# Editing a nanobody against Bacteroidia dihydrofolate reductase

The target is dihydrofolate reductase from Bacteroidia: MKLSIIVAVAADNAIGKNNDLLWHLPADLKRFKETTMGHTVIMGRNTFYSLPKGALPNRRNIIISTTLKEVSGAECFPSVEKALEAVAQEKEVFVIGGAQLYRATLPFADRLYFTRVSASFGEADTFFPDVNFTEWRPIRSQHFEADEKNIYATTLTIYDRIPYFFNTNKR

The starting nanobody, numbered sequentially rather than by an antibody scheme: EVQLVESGGGLVQTGDSLRLSCAASGSSSISFFAAWFRQAPGKQRELVARVFGRDSLDYADFAKVRFTISRDTAKQTVYLQMSSLRPEDTAVYYCAVLSGSGAYWGQGTQVTVSS

Predicted starting complex, target first:
Amino acid sequence: MKLSIIVAVAADNAIGKNNDLLWHLPADLKRFKETTMGHTVIMGRNTFYSLPKGALPNRRNIIISTTLKEVSGAECFPSVEKALEAVAQEKEVFVIGGAQLYRATLPFADRLYFTRVSASFGEADTFFPDVNFTEWRPIRSQHFEADEKNIYATTLTIYDRIPYFFNTNKR
Amino acid sequence: EVQLVESGGGLVQTGDSLRLSCAASGSSSISFFAAWFRQAPGKQRELVARVFGRDSLDYADFAKVRFTISRDTAKQTVYLQMSSLRPEDTAVYYCAVLSGSGAYWGQGTQVTVSS
Repeated sequence: MKLSIIVAVAADNAIGKNNDLLWHLPADLKRFKETTMGHTVIMGRNTFYSLPKGALPNRRNIIISTTLKEVSGAECFPSVEKALEAVAQEKEVFVIGGAQLYRATLPFADRLYFTRVSASFGEADTFFPDVNFTEWRPIRSQHFEADEKNIYATTLTIYDRIPYFFNTNKR
Repeated sequence: EVQLVESGGGLVQTGDSLRLSCAASGSSSISFFAAWFRQAPGKQRELVARVFGRDSLDYADFAKVRFTISRDTAKQTVYLQMSSLRPEDTAVYYCAVLSGSGAYWGQGTQVTVSS
């Protein structure tokens, strides 16, 4: 199983305010959908309730919560560990937020789908954790210009954690 | 909750070996998701090695042939075997595990390698 994080961050690492995004970028939402379609997405409670239409269609929705038991369109797990055990046979699983879940999973992630939004937002209260990019290899990067519907330019970079796999327990 | 205690650090000379241990206590278990990090003075914390899932072991480039991560689930312990130690390996070494609702970190163990 590959554990992936998908996130869009402002120039100052901001990801939100009051449990909402700081921007509306339809092209970024389309890329998010295309990347995650058919896969499991794992999120915190606040992220789930920020979704305007509830559970994301055509994706297995998992919520990490100690209090939620039954939520329409989603499965609830009391811990990240139990959720990851339940999906261990899947090829790729996506963590989609929020900040606490990003912080918990970043040390164990294999891939980052990392979108930088070319703007800063002084009102943000929620931030992505600092990343030591010397441990990550960019495998694809693409820049998207601002347009009439997407008022900020963005750069998507996909990073793989740099592995060293010469060990006696594997392959 | 989960409490992690690192041990096995100390002052050693270039070329020596050390075995670091990270013992979990409480009701949680060391899972398939554990890692060693280190932080040298004035530097960002960096990954040394991890166990990810049942069968995946990953190492940073600086650790790749000199360090070995392992675990003993019966003892609830993660190990880092370090050999051919160099002065640049001087750091506080931390273990981290995924358990419950997040990541848990130990308080760290100091490794100092003199020339």

All structures and effects here are computed, not measured, with each effect drawn from a comparison of predicted interfaces.

## The CDR loops and the rim of the site

The first step is F32P in CDR1, where the binder's Phe32 has no consistent contact with the target. Computed binding goes up, and this variant becomes the current lead. Pro32 only grazes the target's Glu85, and the binder's Phe33 loses its contact with the target's Phe108. The contacts do not explain the gain, though proline may stiffen the loop.

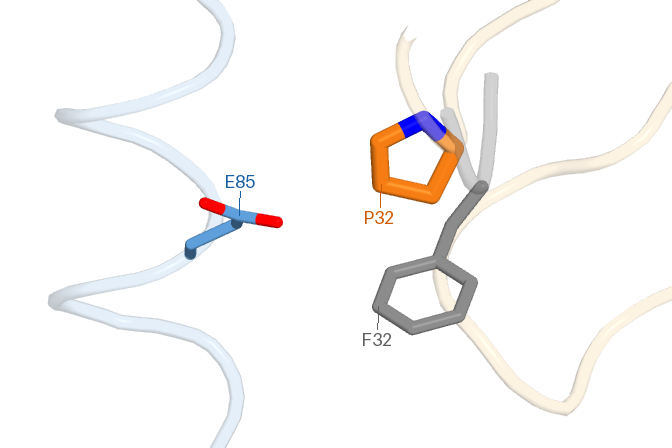
F32P near Glu85, with the old side chain in gray, the new one in orange and the target in blue. These views use one predicted model apiece and draw its polar contacts as dashes; a bond that most other predictions lack is treated as absent in the text.

Next come L57I, S99E and A103L together. In CDR2, Leu57 brushes the target's C-terminal tail; in CDR3, Ser99 skims the target's Glu81 and Ala103 rests on its Ala104. Computed binding rises, and all three are kept. Ile57 stays peripheral and Glu99 sits near the like-charged Glu81, but Leu103 spreads across Ala104, Pro107 and Phe108. The binder's Phe33 regains Phe108, and its Arg50 adds a hydrogen bond to the Pro107 backbone. Better coverage of this hydrophobic patch is a plausible cause, although no edit is isolated.

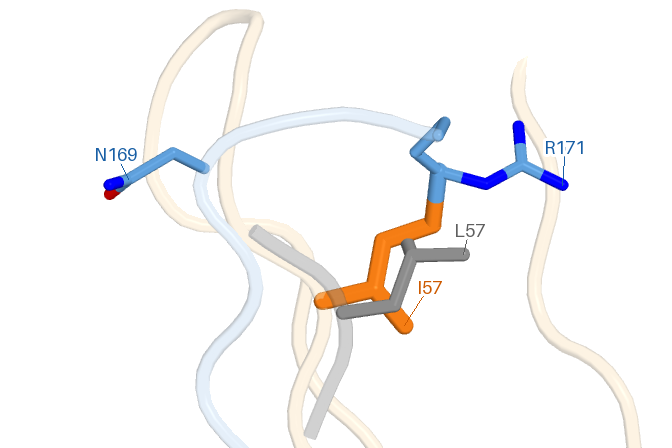
L57I with the target's Asn169 and Arg171.

S56T and D58P both fall in CDR2. Ser56 lightly touches the target's Asn167, while Asp58 lies against its Phe166 and near the negative charge of its Asp110. Computed binding is essentially unchanged, so the current lead stands. Neither new residue keeps a regular contact, and hydrogen bonds to the target's Asn132 and Pro107 disappear. Relief of charge repulsion may be offset by these losses.

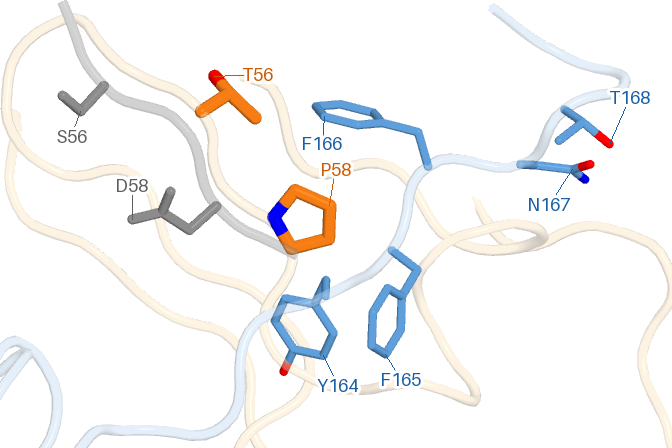
D58P and S56T beside the target's tail, from Tyr164 to Thr168.

D58L replaces the same aspartate, paired with S101L in CDR3, where serine makes glancing contact with the target's Ile64, Val80, Gln100 and Ala104. Computed binding goes up, and both edits carry forward. Leu58 lies against the target's Arg161 and Tyr164, while Leu101 meets Ile64 and Thr66 and forms a backbone hydrogen bond with Gln100. Trading a repelled charge for nonpolar contact could help, but either edit may be responsible.

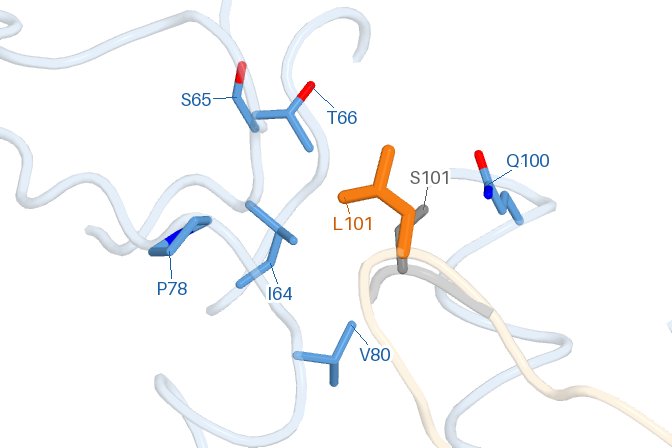
S101L among the target's Ile64, Thr66, Val80 and Gln100.

## The helical face around Leu84 and Phe108

F33G removes a CDR1 ring that contacts the target's Glu81, Leu84, Glu85 and Phe108. Computed binding falls sharply, and the edit is dropped. Gly33 hardly reaches Phe108, and a new contact between the binder's Pro32 and Glu81 does not compensate. The ring probably fills the space between two target helices, which glycine leaves empty.

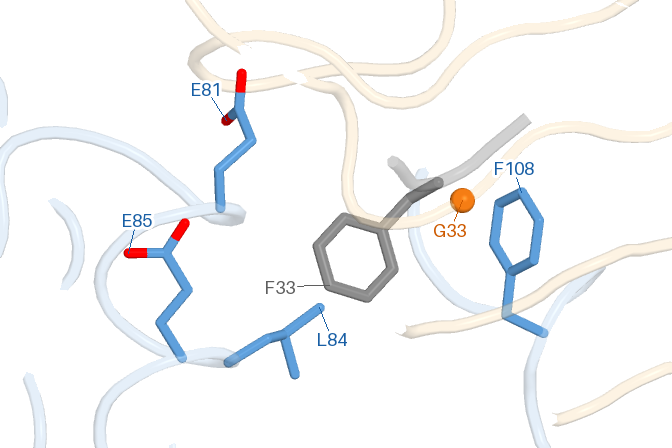
F33G with the target's Glu81, Leu84, Glu85 and Phe108.

The next step combines L58F and L103E. Leu58 sits on the target's Arg161 and Tyr164, and Leu103 covers its Ala104, Pro107 and Phe108. Computed binding goes down a long way, and both leucines stay. Phe58 contacts Tyr164 and Phe166, while Glu103 retains only Ala104. The binder's Phe33 also loses Phe108, and its Arg50 loses the Pro107 hydrogen bond. A carboxylate on a nonpolar patch is a likely cost, though the phenylalanine may contribute.

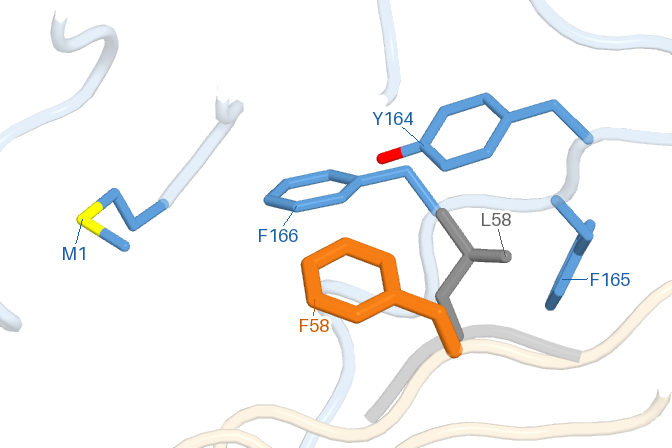
L58F near the target's Tyr164, Phe165 and Phe166, with the old binder overlaid on the new pose.

A34V enlarges a CDR1 residue that just brushes the target's Phe108. Computed binding improves, and valine joins the current lead. Its contact with Phe108 is equally marginal, so the interface offers no clear explanation. A β-branched side chain might steady the backbone next to the binder's Phe33.

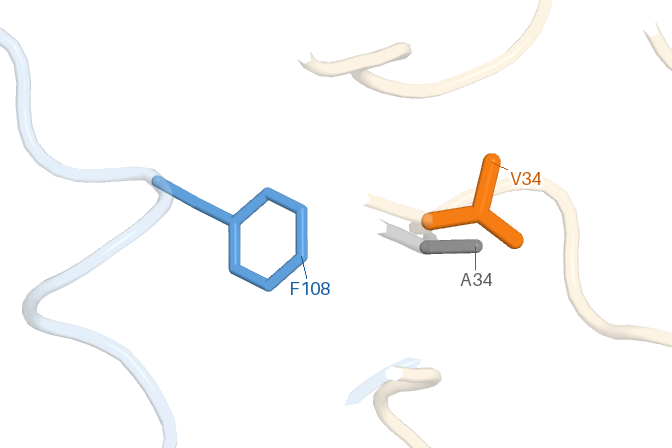
A34V beside the target's Phe108.

G53L changes a CDR2 glycine with no lasting target contact, while L101S restores serine where leucine touches the target's Ile64 and Thr66 and bonds through the backbone to its Gln100. Up goes computed binding, and both are retained. Leu53 reaches the target's Met1, Leu84, Glu85 and Ala88. Ser101 gives up the nonpolar contacts but keeps the backbone bond and adds another hydrogen bond to Gln100. Elsewhere, the binder's Tyr59 settles against the target's Phe166, and its Leu103 slips off Phe108. The wider hydrophobic footprint and the added bond could both contribute.

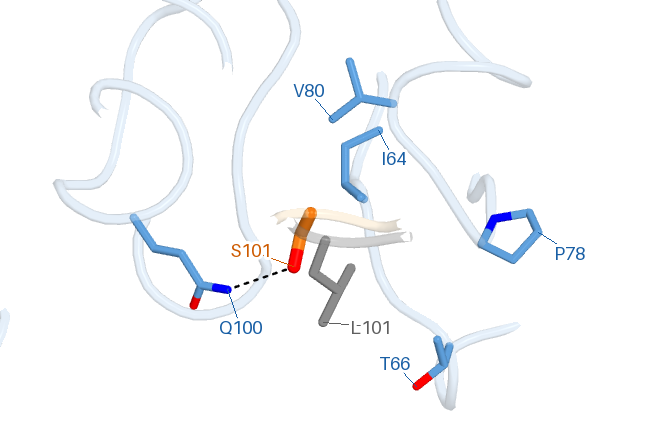
L101S with the target's Ile64, Thr66, Val80 and Gln100.

## The target's tail and the CDR2 and CDR3 contacts

I57M and Y59W alter residues facing the target's Phe166, which Ile57 grazes and Tyr59 leans on. Computed binding goes down, so neither is adopted. Met57 remains loosely engaged, and Trp59 shifts to the target's Phe165, adding a backbone hydrogen bond there. Losing the Phe166 contact may outweigh this gain, though the two edits cannot be separated.

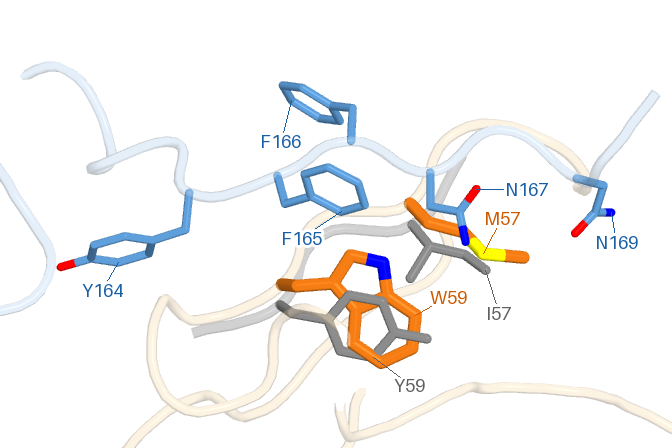
Y59W and I57M along the target's tail, including Phe165, Phe166 and Asn167.

F52Y and L98K come next. Phe52 in CDR2 nestles among the target's Met1, Leu3, Leu84 and Phe108, and Leu98 in CDR3 among its Val80, Ala104, Thr105 and Phe108. The result is a steep drop in computed binding, and the pair is discarded. No reliable arrangement of the complex emerges, so new contacts cannot be read. Both edits put polar groups into largely hydrophobic surroundings, and either could be disruptive.

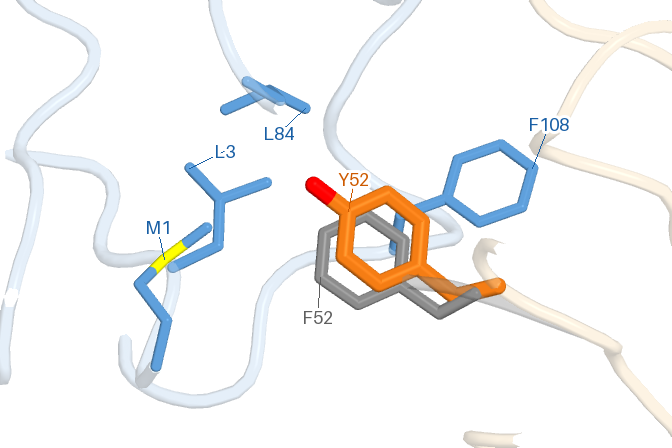
F52Y among the target's Met1, Leu3, Leu84 and Phe108, with the variant superposed on the earlier pose.

G100L adds a side chain to the CDR3 glycine whose backbone hydrogen-bonds to that of the target's Val80. Computed binding goes down heavily, and glycine stays. Leu100 only skims the target from Pro78 to Glu81. The Val80 bond is gone, as is the backbone bond from the binder's Ser101 to the target's Gln100. Glycine probably permits a close approach or backbone shape that leucine cannot match.

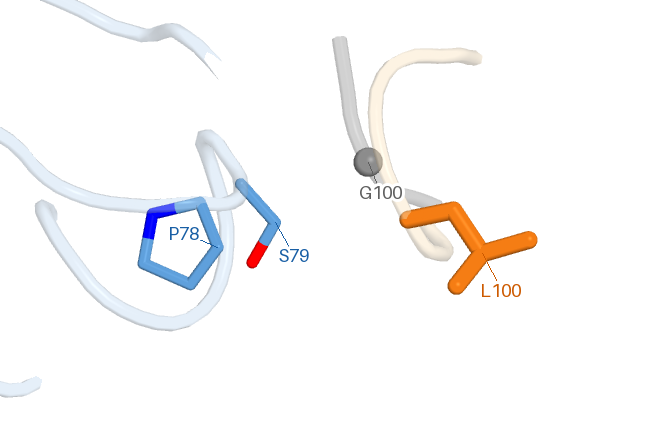
G100L beside the target's Pro78 and Ser79.

L98V and L103G shorten two CDR3 leucines, the first touching the target's Val80, Ala104, Thr105 and Phe108, the second its Ala104 and Pro107. Computed binding suffers a large fall, leaving the current lead in place. Val98 holds only Val80 and Phe108, and Gly103 scarcely meets Ala104. The shorter residues likely leave this helix poorly covered, although their separate costs are unknown.

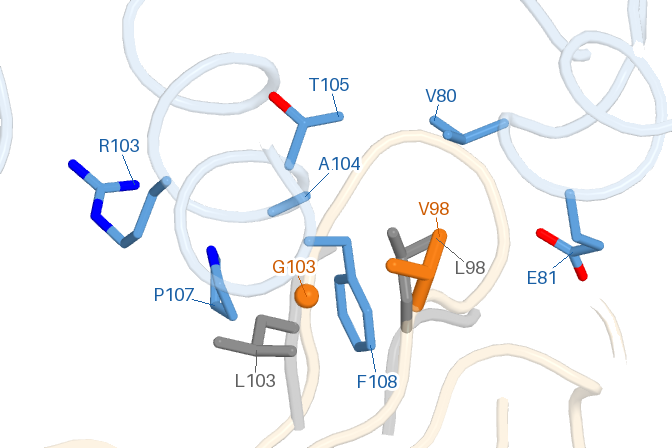
L98V and L103G with the target's Val80, Ala104, Thr105, Pro107 and Phe108.

R54I and G102A change lightly engaged positions: Arg54 is near the target's Ala88 and Gln89, and Gly102 near its Gln100 and Ala104. Computed binding declines, and both are set aside. Ile54 brushes the target's Arg171, Ala102 keeps the same faint contacts, and the binder's Tyr59 loses Phe166. That indirect loss may matter, but the local contacts give no clear cause.

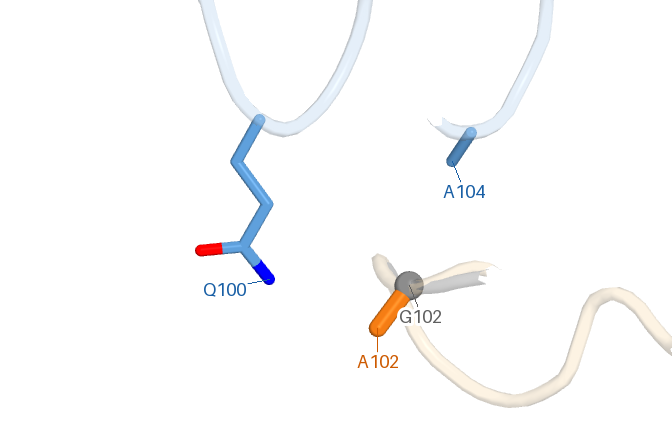
G102A next to the target's Gln100 and Ala104.

Y59H, made alone, replaces the tyrosine resting on the target's Phe166. Computed binding goes down, so tyrosine remains. His59 merely grazes the target's Pro163 and Tyr164, and the binder's Leu53 loses Leu84. Histidine, like tryptophan earlier, fails to hold Phe166, which suggests that tyrosine's shape suits this spot.

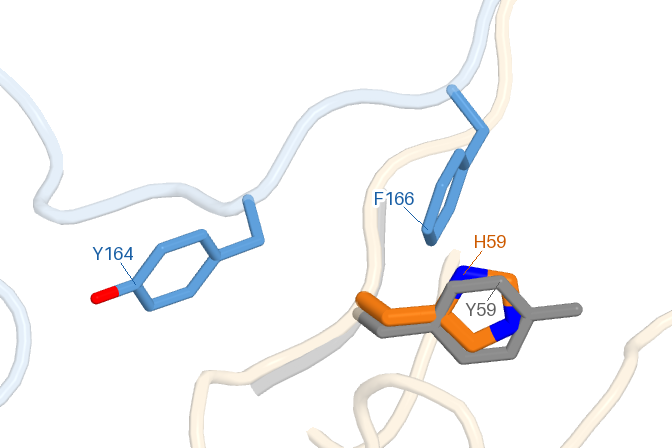
Y59H with the target's Tyr164 and Phe166.

## The stretch from Ala104 to Asp110

R50W is paired with S101N. Arg50 in CDR2 hydrogen-bonds to the backbone of the target's Pro107, Phe108 and Ala109 and forms a salt bridge with its Asp110, despite the nearby positive Arg161. Ser101 bonds to the target's Gln100. Computed binding plunges, and neither edit is kept. The modelled placement is too uncertain to assign contacts. Tryptophan cannot reproduce arginine's charge and bonding at the helix end, a likely cause, though asparagine is not tested alone.

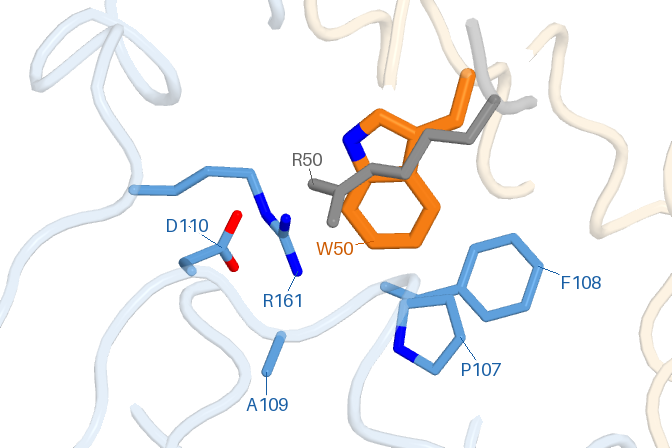
R50W with the target's Pro107, Phe108, Ala109, Asp110 and Arg161.

L103F puts a ring where the binder's leucine touches the target's Ala104 and Pro107. Computed binding goes down steeply, and leucine stays. Phe103 contacts Pro107 and Phe108 but loses Ala104. Hydrophobicity alone seems insufficient here, and the rigid ring may fit the helix less well than a branched chain.

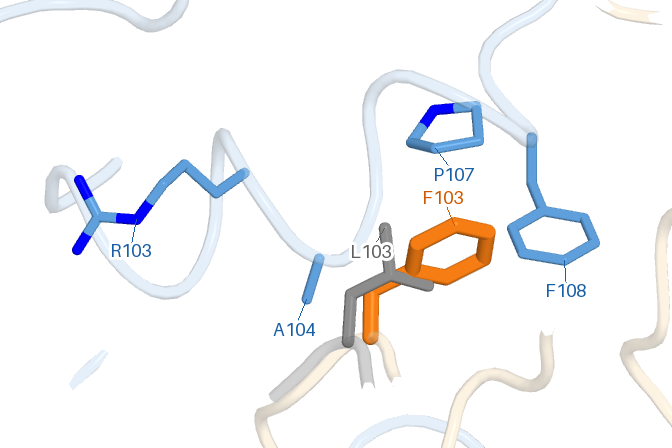
L103F with the target's Arg103, Ala104, Pro107 and Phe108.

F33W and L103V enlarge the ring touching the target's Glu81, Leu84 and Phe108 and shorten the leucine on its Ala104 and Pro107. Computed binding is far lower, and both are rejected. The prediction yields no dependable complex. Tryptophan may crowd its site or valine may fall short, but this step cannot distinguish them.

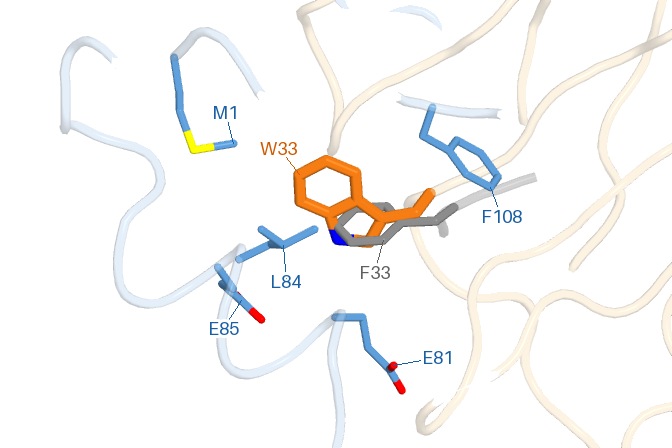
F33W among the target's Met1, Glu81, Leu84, Glu85 and Phe108.

## The interface as a whole

The best design is the one reached with G53L and L101S. It differs from the start by F32P, A34V, G53L, L57I, D58L, S99E and A103L, has a confidently modelled interface, and shows far higher computed binding.

Its sequence is: EVQLVESGGGLVQTGDSLRLSCAASGSSSISPFVAWFRQAPGKQRELVARVFLRDSILYADFAKVRFTISRDTAKQTVYLQMSSLRPEDTAVYYCAVLEGSGLYWGQGTQVTVSS

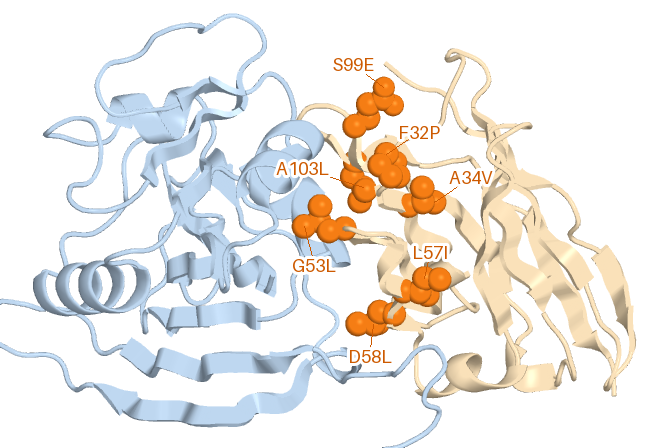
The final complex, with the target in pale blue, the binder in pale orange and side chains that differ from the start as orange spheres.

The predictions favor close hydrophobic coverage of the target's helical face around Leu84, Ala104, Pro107 and Phe108. The binder supplies this with phenylalanines at 33 and 52 and leucines at 53, 98 and 103. Around that core, they favor binder Arg50 for the helix end and the target's Asp110, Gly100 for the backbone bond to the target's Val80, and Tyr59 for its Phe166. Pro32 and Val34 help with little direct contact, perhaps through backbone shape. Uncharged Leu58 near the target's Asp110 and Ser101 against its Gln100 also fit, though both arrived alongside other edits.

The predictions weigh against stripping the ring from binder position 33, adding leucine's bulk at 100, placing phenylalanine at 103 or histidine at 59. Less directly, the paired edits warn against putting polar or charged groups into the hydrophobic core, shortening its leucines, or giving up Arg50.